The target is an HPr family phosphocarrier protein from Propionibacteriaceae.

Target sequence: MMSRTVVVADPQGVHAMLVHELCQTADEYSSSVWILTQGNRSSLARAVELLALGIRSGTPVKVVADGIDEAEALAAVCALLEFAP

Starting nanobody, numbered sequentially along the chain: QVQLVESGGGLVQAGDSLRLSCAASGRTDSILRMAWFRQAPGKEREFVAAILPKSGFPYYADSVRGRFTISKDNAKNTVNLRMNSLKSEDTAIYYCAAWVLGYDESLGEFVVNLYWGQGTQVTVSS

Predicted complex (target, then binder):
Amino acid sequence: MMSRTVVVADPQGVHAMLVHELCQTADEYSSSVWILTQGNRSSLARAVELLALGIRSGTPVKVVADGIDEAEALAAVCALLEFAP
Amino acid sequence: QVQLVESGGGLVQAGDSLRLSCAASGRTDSILRMAWFRQAPGKEREFVAAILPKSGFPYYADSVRGRFTISKDNAKNTVNLRMNSLKSEDTAIYYCAAWVLGYDESLGEFVVNLYWGQGTQVTVSS
């Protein structure tokens, strides 16, 4: 199990298009991936629940990955959150 | 390392169509995302479209949705951008970009690096 805290860079926060990209990217790995923020947890397997968190730009979020490819999954998901256009 | 080469740019008239291609070579199995960006004179580089290389799932900027189509040719490691109903505001240098997962030996961790092509000019005249 590995985790990393990143700050959401997208000016629109974790909006519907970003949620879709995060969930599709996480699905390419065998590891489970989820986000922790402000006492809430959402799996990247559950796009509607992730969108419902309403995560705003500049919010610190903890990304957690657990599985055989957890290092790769963690790096990929964190990059999408940190380096949004 | 990944290298990206764009092709297909040119001079066209408003309303025309054009097809851009981006050929990826090198460690293409580590590419997480490929995208097209563009930069008009005096403006910042802006997002156009992206595709997840394994699933083929596309996304678009609002300004091009419905007119542009991004697709992947799995056999050639090539991402295409078909641009229909071109407008003068589509005039720009179009860049291919790739997010590539790699292990950084000095950090001892996996990182994602962003690679850019050289760009291809698209000019849309009235």

All structures and effects reported here are computer predictions, not measurements.

Candidate 1 carries R33H in the binder's CDR1, where R33 forms a salt bridge with target E21. With this mutation, the binder is predicted to bind the target less readily. The model finds no reliable placement for it. Histidine is shorter and mostly uncharged, so it probably cannot maintain the salt bridge. The starting design remains the template, the best design so far.

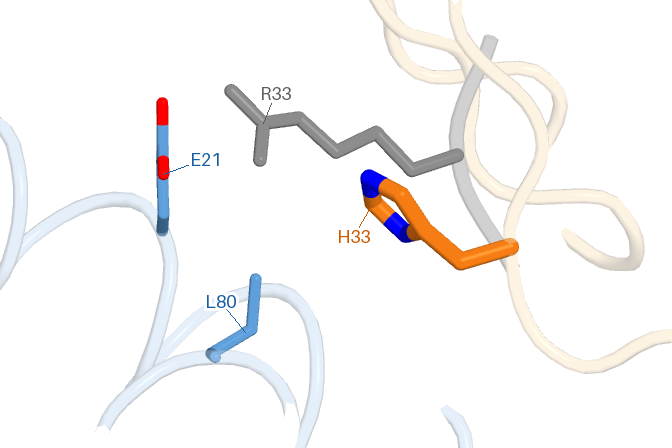
R33H near target E21 and L80, with the old side chain gray, the new one orange and target residues blue. Here and below, any dashes link polar atoms that lie close in one sampled model; the description keeps to bonds found in a majority of the models.

Candidate 2 combines K54H and Y59V in CDR2 with L101F in CDR3. K54 lies against target E28, Y59 against target M17 and E21, and L101 against target E72. Predicted affinity is compromised, and the template stands. The binding mode is uncertain. Losing a positive charge near E28 or the aromatic ring at 59 could each contribute.

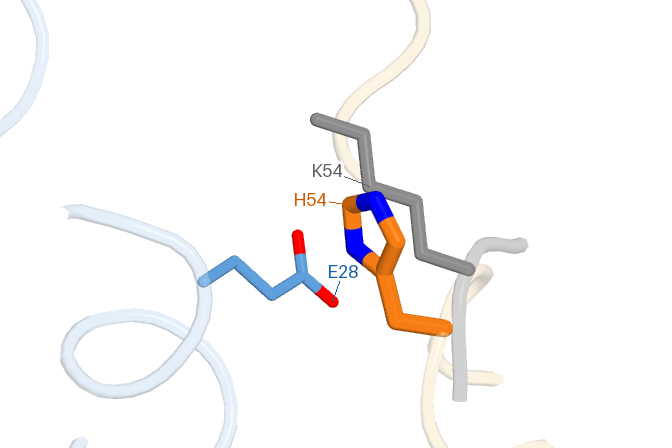
K54H beside target E28, overlaid on the template's pose.

Candidate 3 introduces L32K in CDR1, Y59R in CDR2 and F110L in CDR3. L32 touches target A76, Y59 covers target M17 and E21, and F110 rests on target A71 and E72. The set is a predicted loss for binding and is dropped. No dependable complex emerges. Charged side chains may be poor partners for the nonpolar A76 and M17, and leucine offers less surface than phenylalanine.

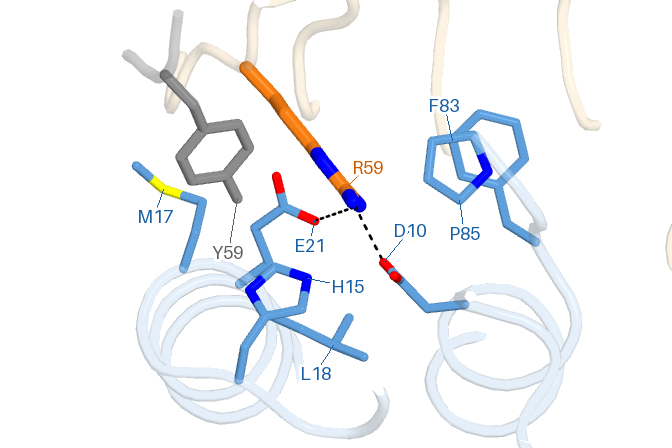
Y59R with target residues including H15, M17, L18 and E21.

Candidate 4 carries P58L, at a CDR2 position with no stable contact to the target. The modelled interaction gains strength over the template, and this candidate replaces it. L58 makes no lasting contact either, and framework F47 loses its contact with target P85. The contacts do not explain the gain, although removing proline may let the backbone settle differently between binder F57 and Y59.

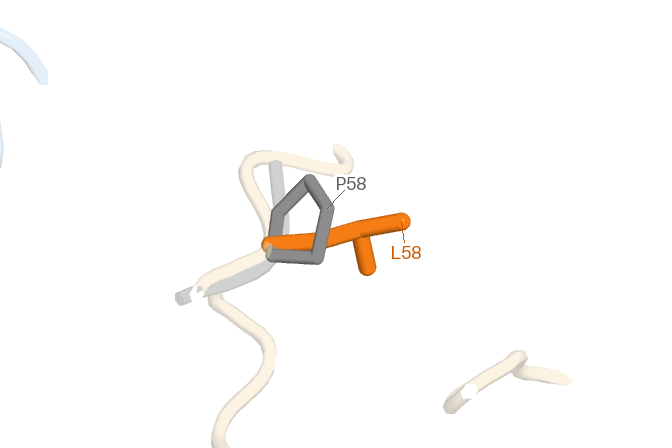
P58L, with no target residue near enough to be drawn.

Candidate 5 carries S55L in CDR2, where serine only grazes target Q24 and E28. Computed affinity decreases relative to the template, which is kept. The candidate has no well-defined position on the target. The larger side chain may be hard to accommodate in the loop as it stands.

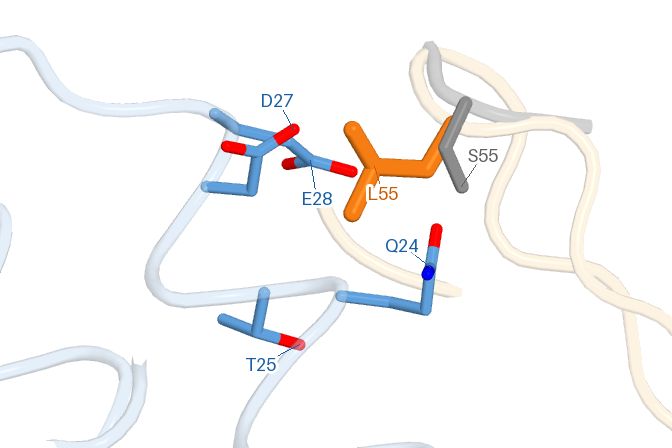
S55L near target Q24, T25, D27 and E28, overlaid on the template's pose.

Candidate 6 combines L32Y, L52T and K54R. L32 contacts target A76, L52 in CDR2 lies across target E21 and Q24, and K54 meets target E28. Predicted recognition of the target is far poorer than in the template, and the mutations are discarded. The model cannot place the binder with confidence. Tyrosine may crowd the helix around A76, and threonine may fall short of the surface that leucine covers.

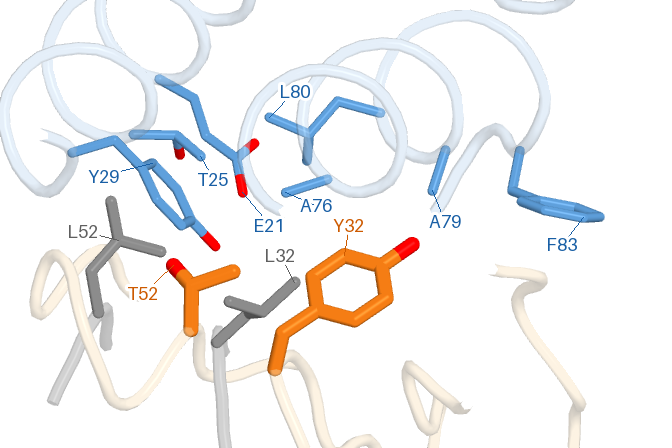
L32Y and L52T with target residues including E21, T25, Y29 and A76.

Candidate 7 introduces S55N, F57H and L101K. S55 brushes target Q24 and E28, F57 in CDR2 rests on target H20 and Q24, and L101 touches target E72. The binder is now expected to bind much less readily, so the template is unchanged. No credible arrangement is found. Lysine could in principle pair with E72, but the loss of nonpolar surface at 57 and 101 may matter more.

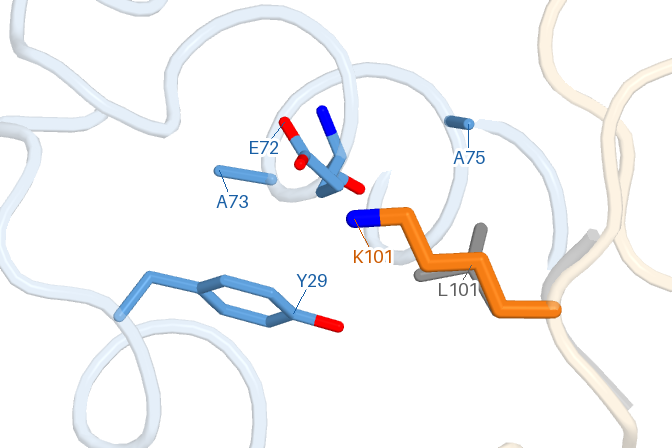
L101K near target Y29, E72, A73 and A75, overlaid on the template's pose.

Candidate 8 combines L52T, S55N and W99N. L52 contacts target E21 and Q24, S55 skims target Q24 and E28, and W99 in CDR3 lies against target F83. Predicted affinity is severely compromised, and none of these is retained. The complex is again poorly defined. Removing the aromatic partner of F83 is a plausible cause, although the other mutations also appear in earlier weak candidates.

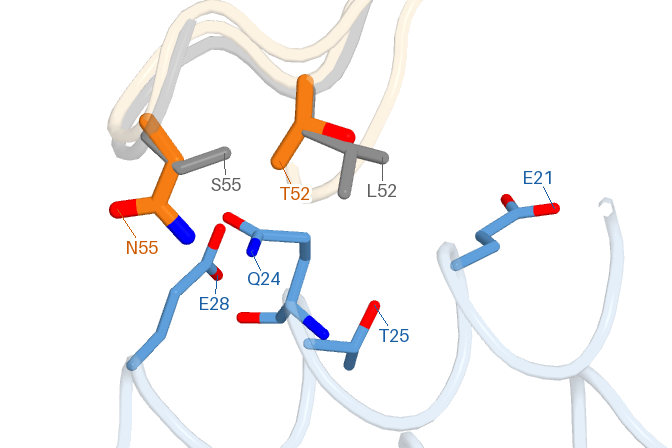
L52T and S55N near target E21, Q24, T25 and E28, overlaid on the template's pose.

Candidate 9 introduces L52N, S55L and F110W. L52 covers target E21 and Q24, S55 sits at the edge of target Q24 and E28, and F110 contacts target A71 and E72. The set is a large predicted win for binding and becomes the template. N52 hydrogen-bonds to E21, L55 takes over the packing against Q24, and W110 covers A71 and E72 with a larger ring.

Elsewhere, binder K54 gains a salt bridge with target E28, and binder F47 regains target P85. Binder R33 keeps its salt bridge but shifts its packing from target E21 to F83, which binder V112 no longer touches. Because S55L alone is unfavorable, leucine probably depends on its companions, perhaps on N52 vacating Q24. No mutation can be credited individually.

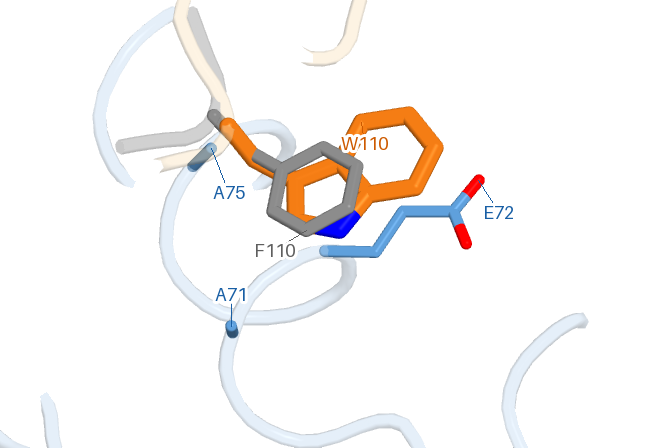
F110W beside target A71, E72 and A75.

Candidate 10 carries R33Q, Y59F and L101R. R33 pairs with target E21 and touches F83. Y59 lies on target H15, M17 and E21 and hydrogen-bonds to E21, while L101 contacts target E72 and A75. The predicted interaction loses much of its strength, and the template stays. No trustworthy pose results, possibly because the charge at 33 and the hydroxyl at 59, both partners of E21, disappear together.

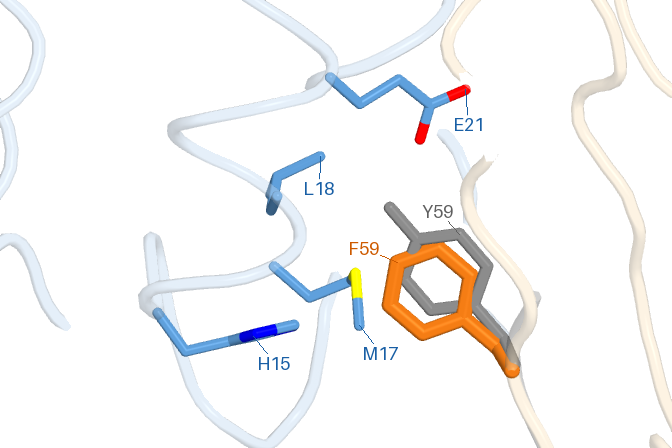
Y59F near target H15, M17, L18 and E21, overlaid on the template's pose.

Candidate 11 combines R33K, N52R and L101V. R33 and N52 both bond to target E21, R33 also touches target F83, and L101 meets target E72 and A75. Computed affinity decreases sharply relative to the template, which is retained. The binder's placement is unresolved. Adding positive charge near E21 is apparently not enough, which suggests that side-chain length and geometry also count.

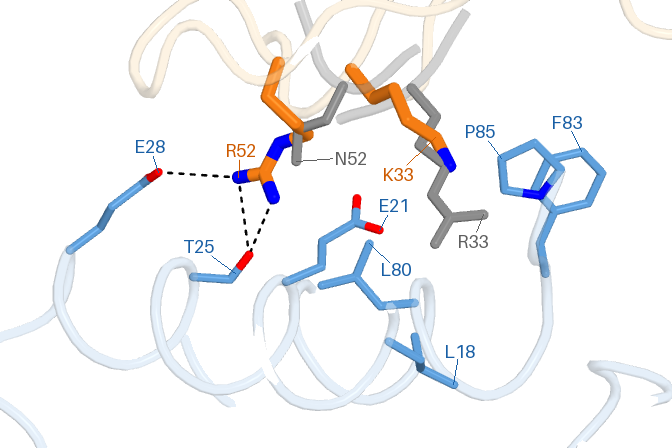
N52R and R33K with target residues including E21, T25, E28 and F83.

Candidate 12 introduces R33F, N52D and Y59W, replacing the binder's salt bridge and hydrogen bonds to target E21 and altering side chains that touch target H15, M17 and F83. Predicted recognition is far poorer than in the template, and the set is rejected. No convincing complex forms in the model. With arginine gone and aspartate added, E21 probably faces repulsion where it had a countercharge.

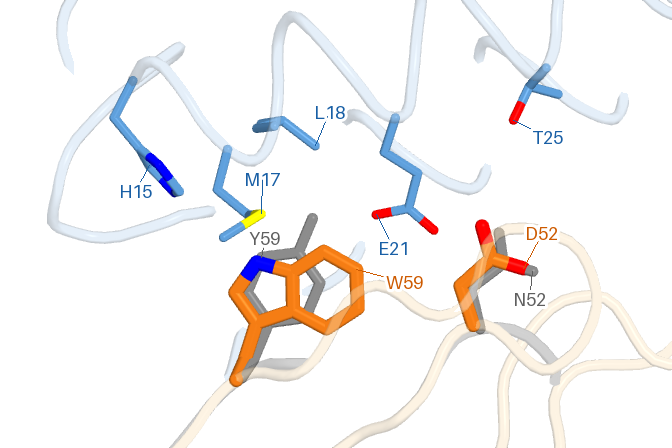
Y59W and N52D near target H15, M17, L18, E21 and T25, overlaid on the template's pose.

Candidate 13 carries S30G and M34V in CDR1 and L114Q in CDR3, where none of the original residues touches the target consistently. The binder is now predicted to bind more readily, and this candidate becomes the template. The new residues also lack stable target contacts, leaving the gain unexplained. An indirect effect on loop shape is possible.

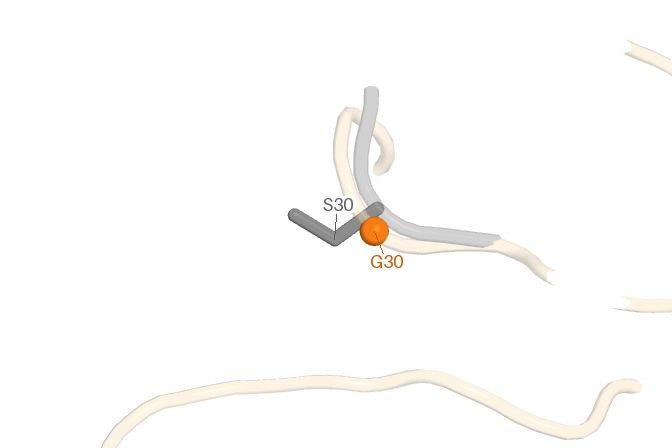
S30G, with no target residue within drawing range.

Candidate 14 carries L101D, where leucine rests on target E72 and A75. Predicted affinity is heavily compromised, and leucine is kept. D101 puts a negative charge close to E72, and repulsion is the likely cause. The disturbance spreads, as binder R33, K54 and Y59 lose packing against target L80, E28 and H15, respectively.

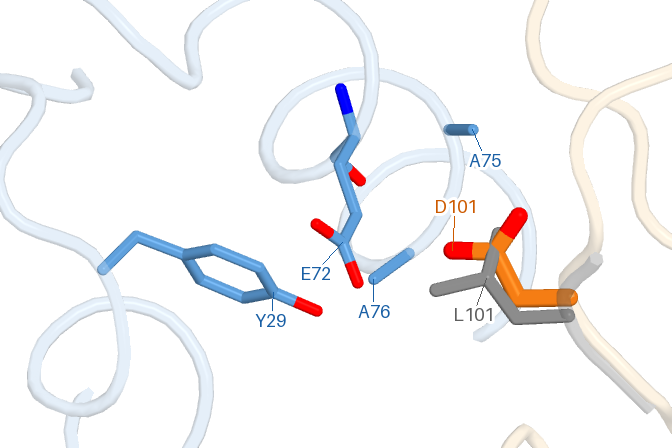
L101D with target Y29, E72, A75 and A76.

Candidate 15 combines L32V, L55Y and W110F. L32 touches target A76, L55 target Q24, and W110 target A71 and E72. The set counts as a predicted loss for binding and is not adopted. V32 leaves A76 and only grazes target E21, while binder L101 picks up A76. Y55 keeps Q24 and hydrogen-bonds to target E28, but binder K54 loses its packing there. F110 touches the same residues as tryptophan. Reduced nonpolar bulk at 32 and 110 may outweigh the new bond.

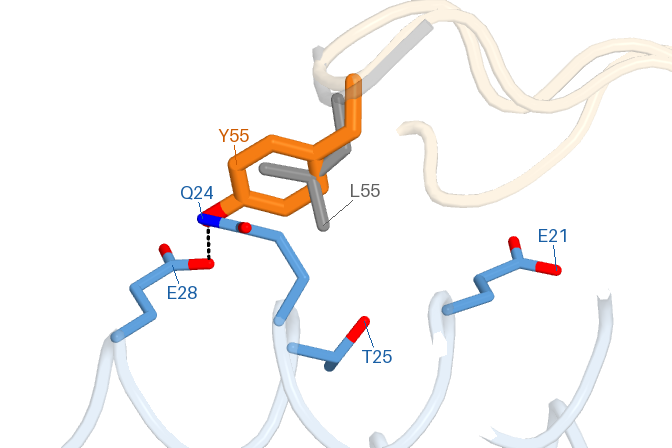
L55Y with target E21, Q24, T25 and E28.

Candidate 16 introduces F57N, L101N and W110A. F57 spans target M17, H20, E21 and Q24, while L101 and W110 together cover target A71, E72 and A75. The modelled interaction loses considerable strength against the template, which stands. The binder has no reliable position, probably because hydrophobic surface is stripped from CDR2 and CDR3 at once.

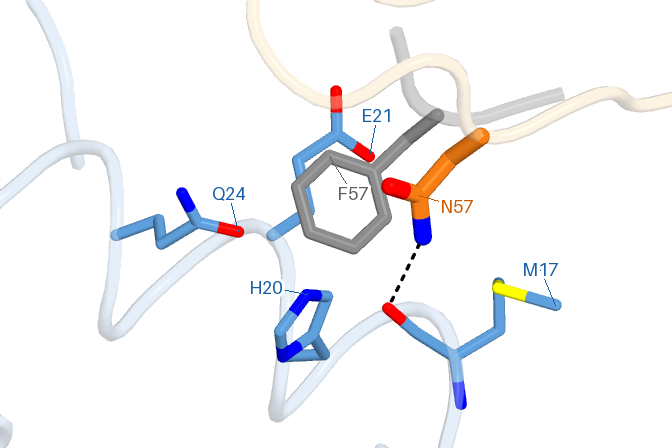
F57N with target M17, H20, E21 and Q24.

Candidate 17 carries N52F, L58G and Y59L. N52 and Y59 hydrogen-bond to target E21, Y59 also covers target H15 and M17, and L58 lightly touches M17. Computed affinity falls far below that of the template, which is kept. The pose is indeterminate. Neither phenylalanine nor leucine has a side chain able to hydrogen-bond to E21, and glycine may loosen the loop.

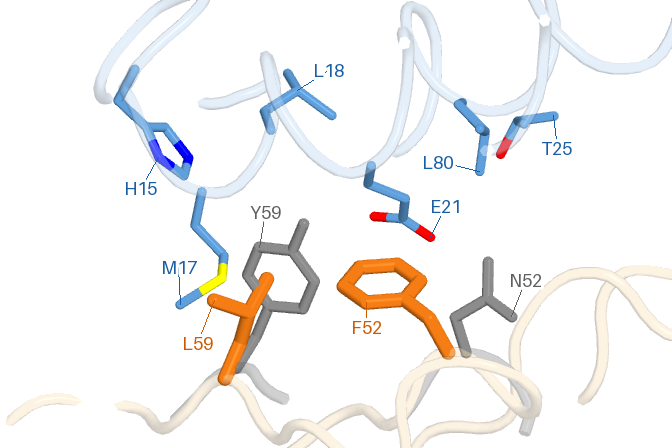
Y59L and N52F near target residues including H15, M17, E21 and T25, overlaid on the template's pose.

Candidate 18 combines L55R, Y59M and V112I. L55 contacts target Q24, Y59 covers target H15 and M17 and bonds to E21, and V112 in CDR3 touches target A79. Predicted recognition is much poorer than in the template, and the mutations are dropped. R55 forms a salt bridge with target E28 and a hydrogen bond to the Q24 backbone, and I112 keeps A79. M59, however, touches only target P85, and binder R33, F47 and F57 lose target L80, F83 and M17, respectively. The new bonds probably cannot compensate for losing the tyrosine.

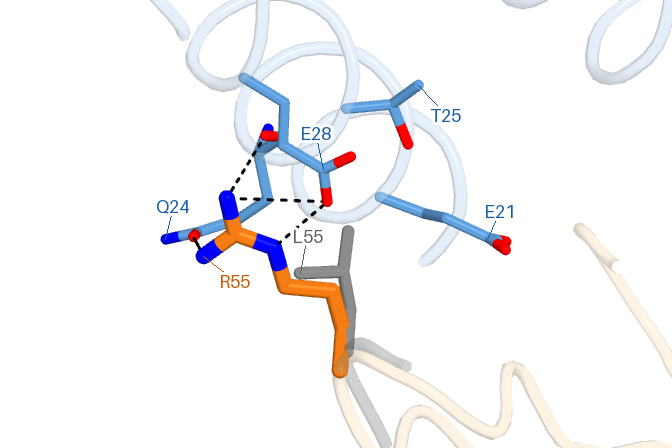
L55R with target E21, Q24, T25 and E28.

The best design is candidate 13, which carries S30G, M34V, L52N, S55L, P58L, F110W and L114Q. It has a confidently modelled interface and is predicted to bind far better than the starting nanobody.

Final sequence: QVQLVESGGGLVQAGDSLRLSCAASGRTDGILRVAWFRQAPGKEREFVAAINPKLGFLYYADSVRGRFTISKDNAKNTVNLRMNSLKSEDTAIYYCAAWVLGYDESLGEWVVNQYWGQGTQVTVSS

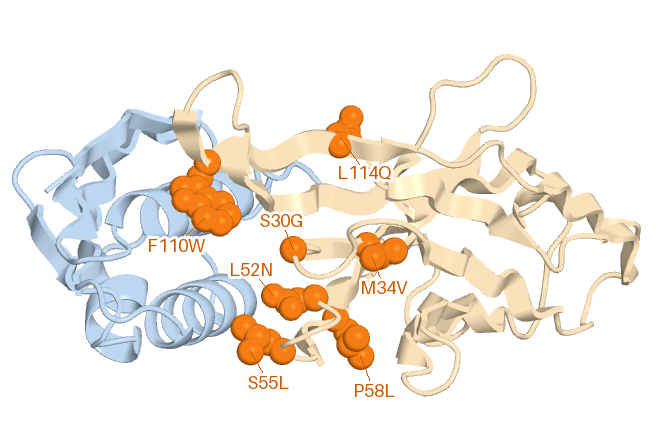
The whole final complex, with the target pale blue, the binder pale orange and side chains that differ from the start as orange spheres.

The predictions favor a binder that surrounds target E21 with a positive charge and neutral hydrogen-bond donors, here R33, N52 and Y59. Along the same target helix, they favor aromatic binder residues at 57 and 59 over M17 and its neighbors, and lysine at 54 opposite E28. Leucine at 55 suits target Q24, but is favored only in the company of N52 and W110.

The rest of the site calls mainly for nonpolar side chains. Binder W110, L101, L32 and V112 cover target A71, E72, A75, A76 and A79, while binder W99 and F47 meet target F83, with F47 also reaching P85. Mutations outside the stable contacts, such as P58L, can also improve predicted binding.

The predictions disfavor an acidic residue beside target E72, replacing binder R33 or Y59, and trading large hydrophobic side chains for small or polar ones. Only R33H and L101D isolate these penalties, and the rest are inferred from combined mutations. An added salt bridge or hydrogen bond at the rim is not expected to pay when established packing is lost.